# Mutating an antibody Fv against a BRCT domain-containing protein

The target is a BRCT domain-containing protein from a Rhodospirillaceae bacterium: MAGKTLVFTGTLTAMGRAEAKMQAERYGARVSNTISKKTDYLIAGEAAGSKATKAQQLGITILSEEEWISLLDDYSS

The starting Fv, with its heavy (HC) and light (LC) chains each numbered sequentially: VH: QVQLVQSGAEVRKPGASVKVSCKASGDNFRHYQISWVRQAPGQGLEWMGGIFPINGTTNYAQAFQGRVTITANESTSTAYMELSSLRSEDTAIYYCARGRFFDLRFDYWGAGTLVTVSS VL: DIQMTQSPSTLSASIGDRVTITCRASEGIEKLLAWYQQKPGKAPKLLIYKADTLESGAPSRFSGSGSGTDFTLTISSLQPDDFATYYCQQYRSNPLTFGGGTKLEIK

Folding the sequences together gives this model.
Amino acid sequence: MAGKTLVFTGTLTAMGRAEAKMQAERYGARVSNTISKKTDYLIAGEAAGSKATKAQQLGITILSEEEWISLLDDYSS
Amino acid sequence: QVQLVQSGAEVRKPGASVKVSCKASGDNFRHYQISWVRQAPGQGLEWMGGIFPINGTTNYAQAFQGRVTITANESTSTAYMELSSLRSEDTAIYYCARGRFFDLRFDYWGAGTLVTVSS
Amino acid sequence: DIQMTQSPSTLSASIGDRVTITCRASEGIEKLLAWYQQKPGKAPKLLIYKADTLESGAPSRFSGSGSGTDFTLTISSLQPDDFATYYCQQYRSNPLTFGGGTKLEIK
Repeated sequence: MAGKTLVFTGTLTAMGRAEAKMQAERYGARVSNTISKKTDYLIAGEAAGSKATKAQQLGITILSEEEWISLLDDYSS
Repeated sequence: QVQLVQSGAEVRKPGASVKVSCKASGDNFRHYQISWVRQAPGQGLEWMGGIFPINGTTNYAQAFQGRVTITANESTSTAYMELSSLRSEDTAIYYCARGRFFDLRFDYWGAGTLVTVSS
Repeated sequence: DIQMTQSPSTLSASIGDRVTITCRASEGIEKLLAWYQQKPGKAPKLLIYKADTLESGAPSRFSGSGSGTDFTLTISSLQPDDFATYYCQQYRSNPLTFGGGTKLEIK
């Protein structure tokens, strides 16, 4: 994930936001609280709201929490 | 071992469409991006677009927006690229290539599919 | 779109030569750059990613350097197997873009 900017939004039910941020940063990502044209990926939990809408408008790739957790397995091995 | 096996050569007339397949062997098809890259005779590499099979998200190069459709079937580990409104300039070898979800360098490539568009 | 400019477009060299190929990005891409080798009639093969990390199985005579906009691929001592076309590719942002290629020919 080196050099990529991630945003987490909504309610994460399987992994807390602090843990999700720590895992992303462990693999070289930057985590931001705001979505912008510089955002590479949005990880959307439940009730993601206006950030998910803005990601669609900006063409930013959106992942669910389950997809995020599944993809992390590729980095732990 | 990872292999990307592409469908065979195609011949089309201008205005037609073509659909090329790319079957991945190996684990975790849904965790990769499958991209399509073309190369016209004697020319360089041109990224057309890609798909993330995990959720079906696609990204297309602007030059192909509206003409290219990329799909994937997780159960068969197969990606597809369909190019419509073909022109003679679309004559090229079409490669599929695999990248990691967050790191879109291409570590495995198919052997390519020649598509010839002629009157 | 981020344009990738390679130079030279063609390079003639002899076995044993040190060869350097350059790639410039139209805007900063950090180290998110890959190098590929392509032989006639074959698919490209990944050599280097993150600008300077050698792909598993690639020969150690290949090395990469650079960050931001200016990048180089170096072959320390050219071998017969190295005569091919080389492409850089940025993976900073969509659309993913390639350089125009450098054809390395026998002198």

Every structure and change in binding here comes from computation, not measurement.

## Step 1: HC Asn55Ala, Phe101Leu and Phe102Gly

If the starting design takes these three mutations, its complex with the target is predicted to form far less readily, so they are dropped.

At the start, HC Asn55 hydrogen-bonds to target Glu67 and the Ile62 backbone. In CDR-H3, Phe101 and Phe102 both rest against target Tyr41, Leu63 and Leu71, and Phe102 also reaches Met1, Trp68 and Tyr75. The variant cannot be placed reliably. Glycine probably leaves this hydrophobic patch uncovered, though all three mutations may contribute.

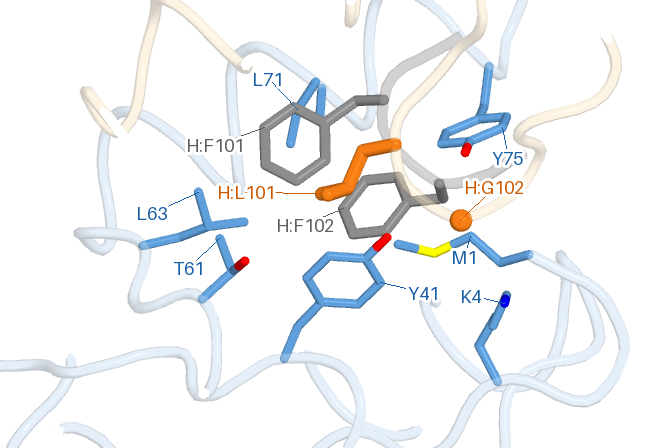
HC Phe102Gly and Phe101Leu, with old side chains gray, new ones orange and target residues, including Tyr41, Leu71 and Tyr75, blue. These views use one predicted model apiece and draw its polar contacts as dashes; the text goes by what most predictions agree on, which may be fewer bonds.

## Step 2: HC Asn55Asp and Asp103Pro, LC Leu32Trp

The model suggests that this trio leaves affinity far lower than before, and the start remains the running best.

No dependable bound structure emerges, but the old contacts offer clues. Aspartate at HC 55 could repel target Glu67. Proline cannot reproduce the hydrogen bonds from HC Asp103 to target Tyr75 and the Met1 backbone. Tryptophan may crowd target Lys4, which LC Leu32 lies against.

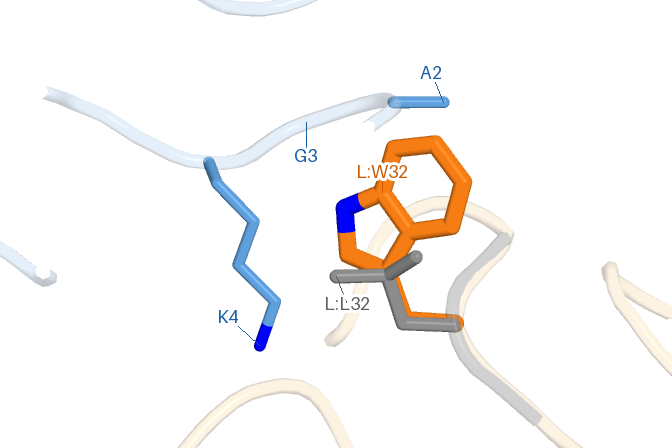
LC Leu32Trp, overlaid on the earlier design's pose, near target Ala2, Gly3 and Lys4.

## Step 3: LC Leu32Gly and Arg92Tyr

In predicted binding, this pair versus the running best gives a large advantage to the running best.

LC Arg92, in CDR-L3, forms a salt bridge with target Asp40 and hydrogen-bonds to the Gly3 backbone, despite the nearby positive charges of target Lys4 and Arg30. Tyrosine cannot supply that salt bridge, and glycine removes the LC side chain resting on target Lys4. Either loss could matter, but the variant's placement is uncertain.

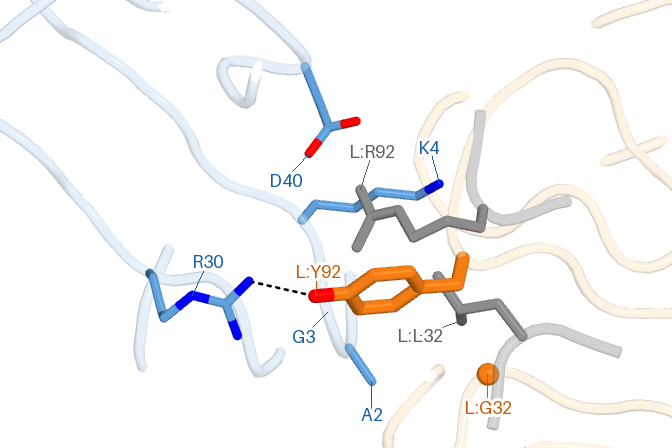
LC Arg92Tyr and Leu32Gly beside target Gly3, Lys4, Arg30 and Asp40.

## Step 4: HC Phe52Tyr and Phe101Val, LC Asn94Leu

My read on the prediction for these mutations is probably no real difference in affinity, so none is kept.

HC Tyr52 still meets target Thr61 and adds packing and a hydrogen bond with Tyr41. The smaller HC Val101 keeps its backbone bond to target Tyr41 but packs only against Leu71. LC 94 makes no lasting contact in either form. Gains and losses may cancel.

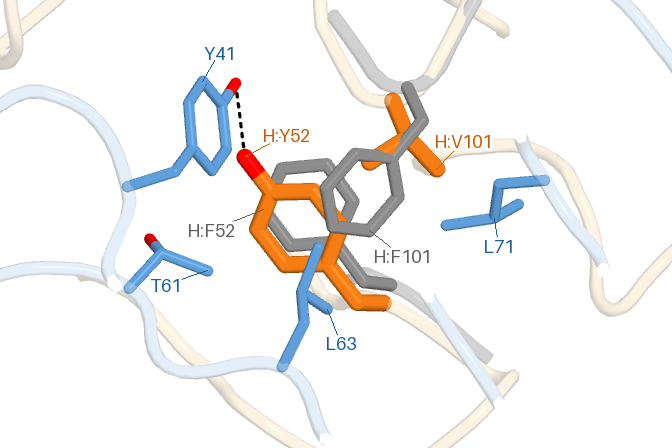
HC Phe101Val and Phe52Tyr with target Tyr41, Thr61, Leu63 and Leu71.

## Step 5: LC Tyr91Asp

In silico, LC Tyr91Asp should raise affinity, and the variant becomes the running best.

Both residues hydrogen-bond to target Lys4 through their backbone, so the direct contact does not explain the gain. An acid may simply suit that lysine's surroundings. Elsewhere, HC Phe102 gains a backbone bond to target Tyr75 and LC Leu32 meets target Gly3, while CDR-H3 loses bonds to target Tyr41 and Met1.

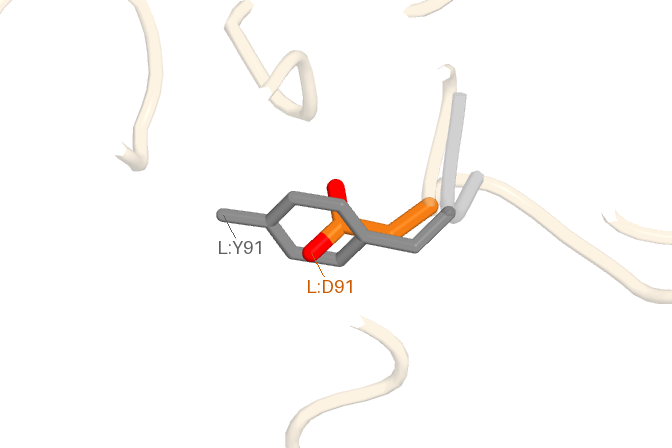
LC Tyr91Asp, with no target residue near enough to draw.

## Step 6: HC Phe101Val

HC Phe101Val is expected to leave binding about as it is, so the running best stands.

Valine gives up the ring's packing against target Tyr41 and Leu63, keeps Leu71 and restores the backbone bond to Tyr41. Among other shifts, LC Asp91 gains a salt bridge with target Lys4. A large aromatic side chain thus seems dispensable at HC 101.

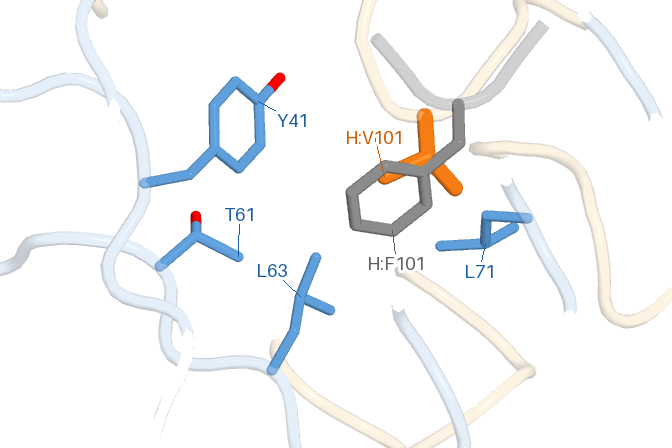
HC Phe101Val among target Tyr41, Thr61, Leu63 and Leu71.

## Step 7: HC Arg30Thr and Leu104Gly, LC Asp91Asn

If the binder takes these mutations, the modelled complex forms less readily, and they are set aside.

HC 30 only grazes the target before and after, while glycine loses HC Leu104's faint contact with target Lys4 and Tyr41. LC Asn91 retains the backbone bond to target Lys4 but has no charge. Losing that charge, or loosening CDR-H3 with glycine, could account for the decline.

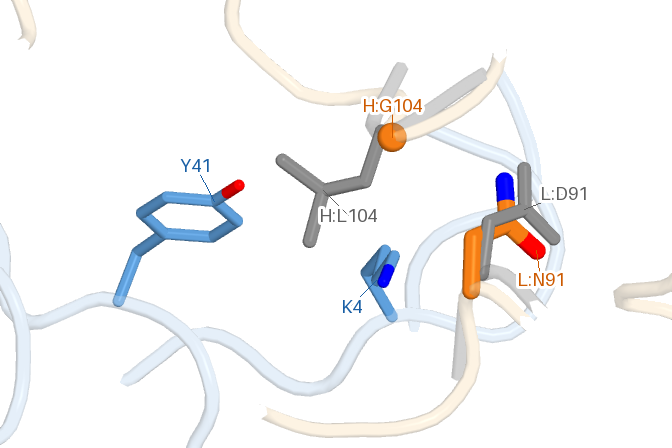
LC Asp91Asn and HC Leu104Gly near target Lys4 and Tyr41.

## Step 8: HC Arg30Lys, LC Asp91Glu and Arg92Gly

The model suggests that this combination lowers affinity, so it is not kept.

HC Lys30 loses a marginal contact with target Ser70, and LC Glu91 preserves both the charge and the backbone bond to target Lys4. LC Gly92 forfeits the salt bridge to target Asp40 and the hydrogen bond to Gly3. That is the likeliest cause, though it is not tested alone.

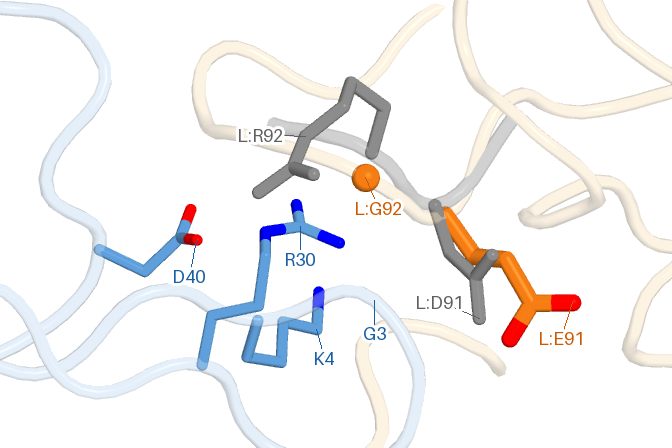
LC Arg92Gly and Asp91Glu with target Gly3, Lys4, Arg30 and Asp40.

## Step 9: HC Asn55Ser and Thr57Ser, LC Arg92Gly

Set these mutations against the running best, and computed binding favors the running best by a wide margin.

The variant has no trustworthy bound arrangement. Besides losing the LC Arg92 side chain again, it shortens two CDR-H2 residues: Asn55, which bonds to the target's Ile62 backbone, and Thr57, which brushes target Thr61. Weakening two separate attachment points may be especially costly.

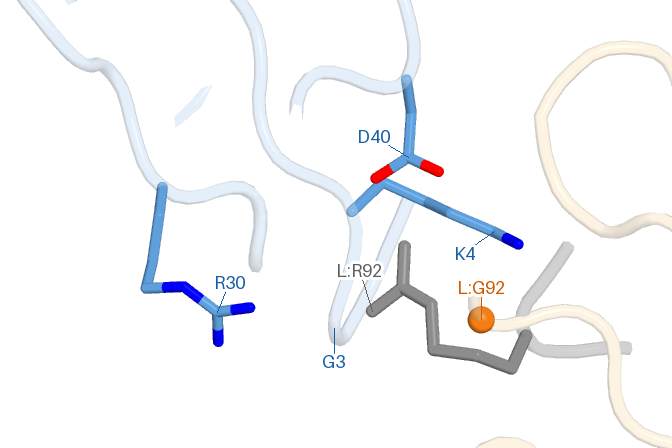
LC Arg92Gly beside target Gly3, Lys4, Arg30 and Asp40.

## Step 10: HC Arg30Leu and Phe102Lys, LC Leu32Asp

My read on this prediction is probably a large loss in affinity, leaving the running best unchanged.

HC Arg30 is peripheral, but the other mutations put charges where nonpolar side chains sat. Lysine replaces the ring among target Leu63, Trp68 and Leu71, and aspartate replaces the leucine against target Gly3. Burying unpaired charges is costly, a plausible explanation that the variant's uncertain structure cannot confirm.

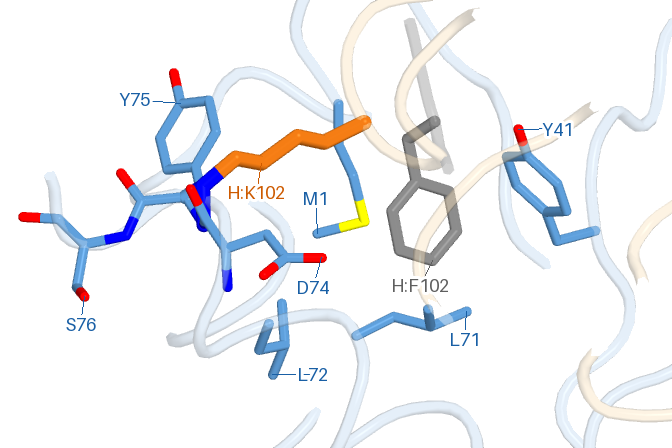
HC Phe102Lys with target residues including Met1, Tyr41, Leu71 and Tyr75.

## Step 11: HC Phe52Ile and Phe101Val

In silico, HC Phe52Ile with Phe101Val should raise affinity, and both join LC Tyr91Asp in the running best.

HC Ile52 only skims target Thr61, where phenylalanine packed. HC Val101 keeps target Leu71 and makes backbone bonds to Tyr41 and Tyr75. CDR-H1 gains contacts with target Asp74 and Tyr75, while HC Arg100 and Phe102 lose bonds there. Valine alone was neutral in step 6, so isoleucine appears to make the difference, by itself or with valine, perhaps by letting the loops settle differently.

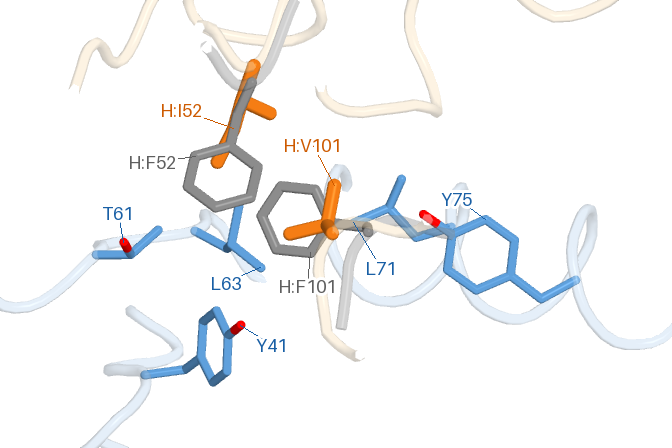
HC Phe101Val and Phe52Ile near target Tyr41, Thr61, Leu71 and Tyr75.

## Step 12: HC Leu104Pro

HC Leu104Pro is expected to leave binding essentially unchanged and is not adopted here.

Leucine lightly touches target Tyr41, whereas proline lightly touches target Lys4. This CDR-H3 position seems to contribute little packing and to tolerate proline's restricted backbone.

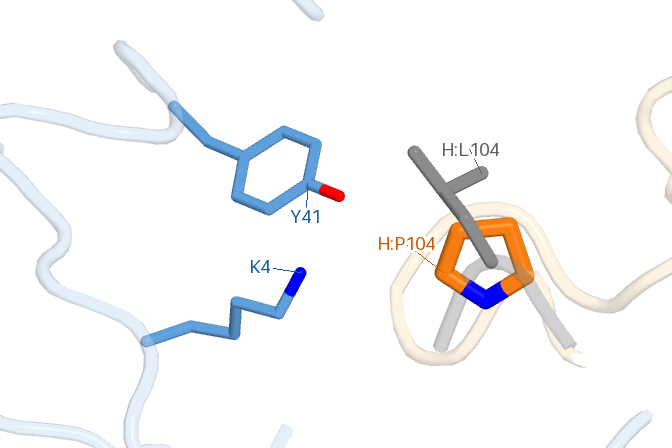
HC Leu104Pro beside target Lys4 and Tyr41.

## Step 13: HC Ile54Met, Phe102Tyr and Asp103Asn

With these three mutations, the complex is predicted to form far less readily, so they are discarded.

The contacts hardly explain it. HC Met54 still lies against target Glu67 and Leu71, HC Tyr102 keeps the ring's partners, and HC 103 remains marginal, brushing target Tyr41 as well as Met1. A hydroxyl in a hydrophobic site or the lost negative charge might be responsible, but no mutation is isolated.

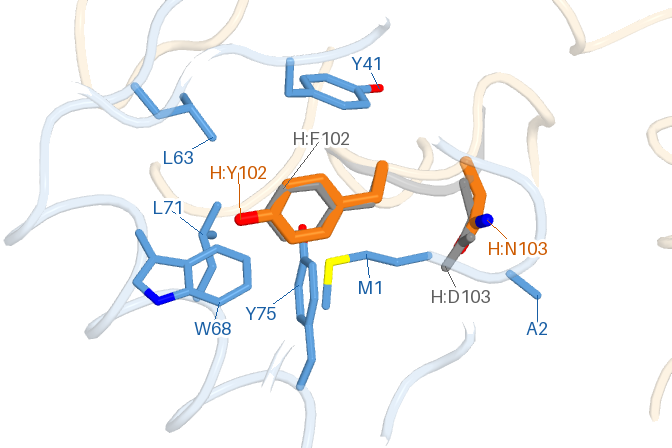
HC Phe102Tyr and Asp103Asn with target Met1, Tyr41, Leu63, Trp68, Leu71 and Tyr75.

## Step 14: LC Lys31Glu

The model suggests that LC Lys31Glu leaves affinity about where it was, and lysine stays.

Neither side chain at this CDR-L1 position engages the target consistently, which probably explains why even a charge reversal matters so little.

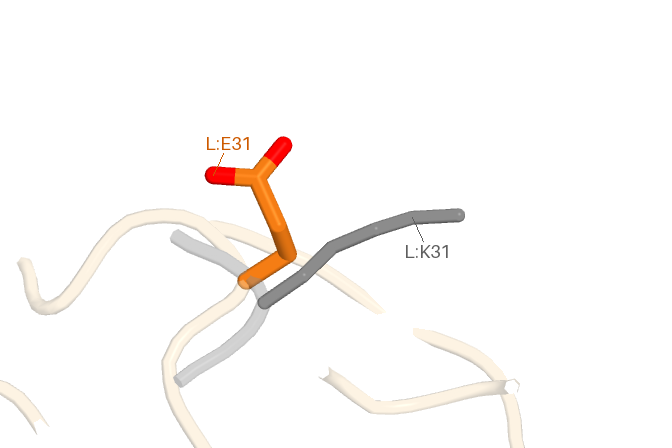
LC Lys31Glu, with no target residue within drawing range.

## Step 15: HC Tyr32Gln, Leu104Pro and Arg105Tyr

Between this variant and the running best, the predicted advantage goes to the variant, and all three mutations are carried forward.

The effect looks indirect. HC Gln32 loses tyrosine's packing against target Tyr75, HC Pro104 only grazes target Lys4, and HC 105 has no stable contact either way. However, new hydrogen bonds link HC His31, Phe102 and Asp103 to target Ser70, Lys4 and Tyr75, respectively, while some CDR-H1 contacts with target Asp74 and Tyr75 disappear. Proline alone was neutral, so the gain apparently needs at least one of its companions.

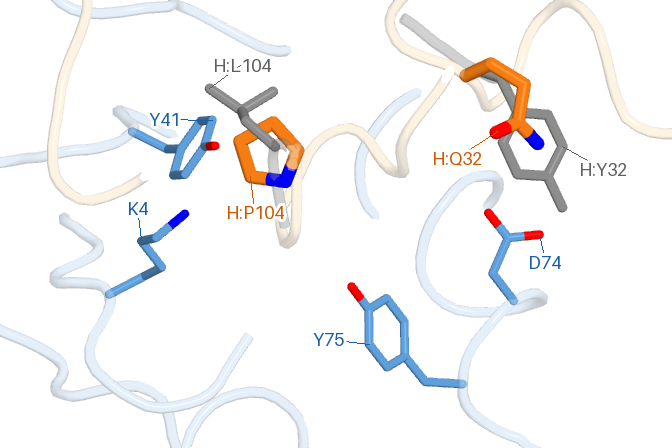
HC Tyr32Gln and Leu104Pro near target Lys4, Tyr41, Asp74 and Tyr75.

## Step 16: HC Ile52Lys, LC Glu30Thr

My read on this modelled pair is probably a loss in affinity, so neither is kept.

HC Lys52 packs more fully against target Thr61, but LC Thr30 loses glutamate's salt bridge to target Arg30. LC Arg92 also switches a hydrogen bond from target Gly3 to Lys38. The broken charge pair is a reasonable suspect, although the new lysine may contribute.

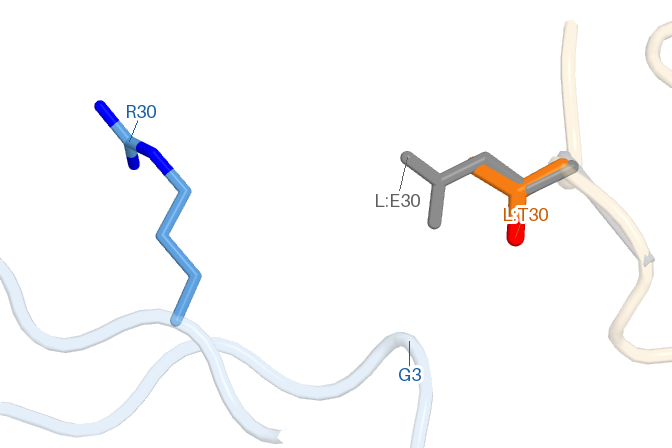
LC Glu30Thr with target Gly3 and Arg30.

## Step 17: HC Asp103Ser

In silico, HC Asp103Ser should lower affinity, so aspartate stays.

In the running best, HC Asp103 hydrogen-bonds to the target's Met1 backbone and to Tyr75, against which it also packs. The shorter, neutral serine scarcely reaches either, and HC Phe102 loses its backbone bond to target Lys4. This lone mutation suggests that aspartate's reach and charge help seat the loop.

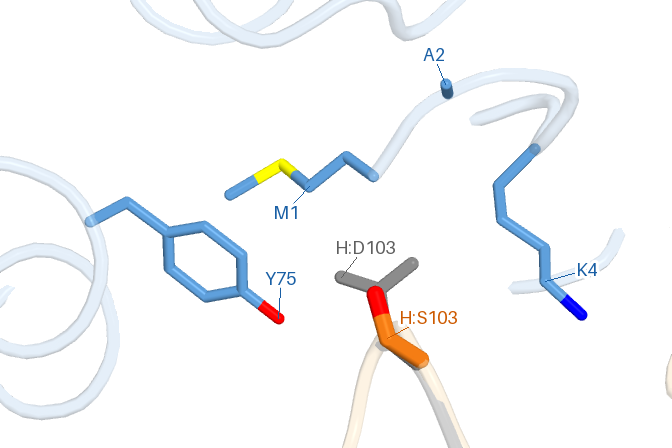
HC Asp103Ser beside target Met1, Ala2, Lys4 and Tyr75.

## The final design and what the target favors

The overall best is the design from step 15: VH: QVQLVQSGAEVRKPGASVKVSCKASGDNFRHQQISWVRQAPGQGLEWMGGIIPINGTTNYAQAFQGRVTITANESTSTAYMELSSLRSEDTAIYYCARGRVFDPYFDYWGAGTLVTVSS VL: DIQMTQSPSTLSASIGDRVTITCRASEGIEKLLAWYQQKPGKAPKLLIYKADTLESGAPSRFSGSGSGTDFTLTISSLQPDDFATYYCQQDRSNPLTFGGGTKLEIK

It carries HC Tyr32Gln, Phe52Ile, Phe101Val, Leu104Pro and Arg105Tyr, plus LC Tyr91Asp. It is predicted to bind far better than the start, with a confidently modelled interface.

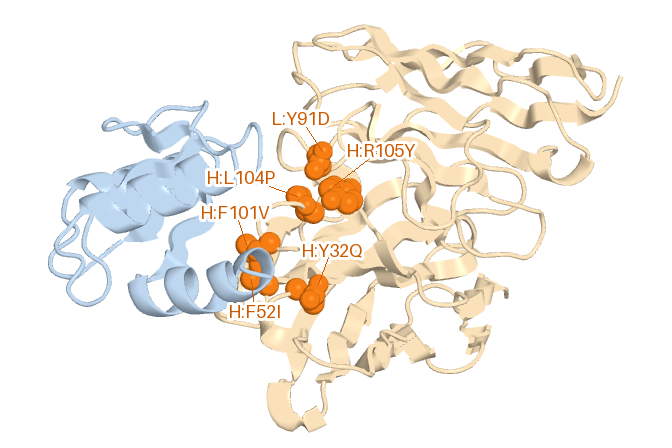
The final complex, with the target pale blue, the binder pale orange and side chains changed from the start as orange spheres.

The predictions favor a hydrophobic center: phenylalanine at HC 102 against target Met1, Tyr41, Leu63, Trp68, Leu71 and Tyr75, with HC Ile54 and Val101 also covering target Leu71. Extra bulk need not help, since isoleucine at HC 52 with valine at 101 outperforms two phenylalanines.

Around that center, they favor matched polar partners: HC His31 for target Ser70 and Asp74, HC Asn55 for target Ile62 and Glu67, and HC Asp103 for target Met1 and Tyr75. LC Glu30 and Arg92 complement target Arg30 and Asp40, and LC Asp91 sits by target Lys4. Of these preferences, only the two binder aspartates are supported by single mutations.

The predictions argue against serine at HC 103 and, on the evidence of combined mutations, against replacing HC Phe102 (even with tyrosine), altering HC Asn55 or removing either LC salt bridge.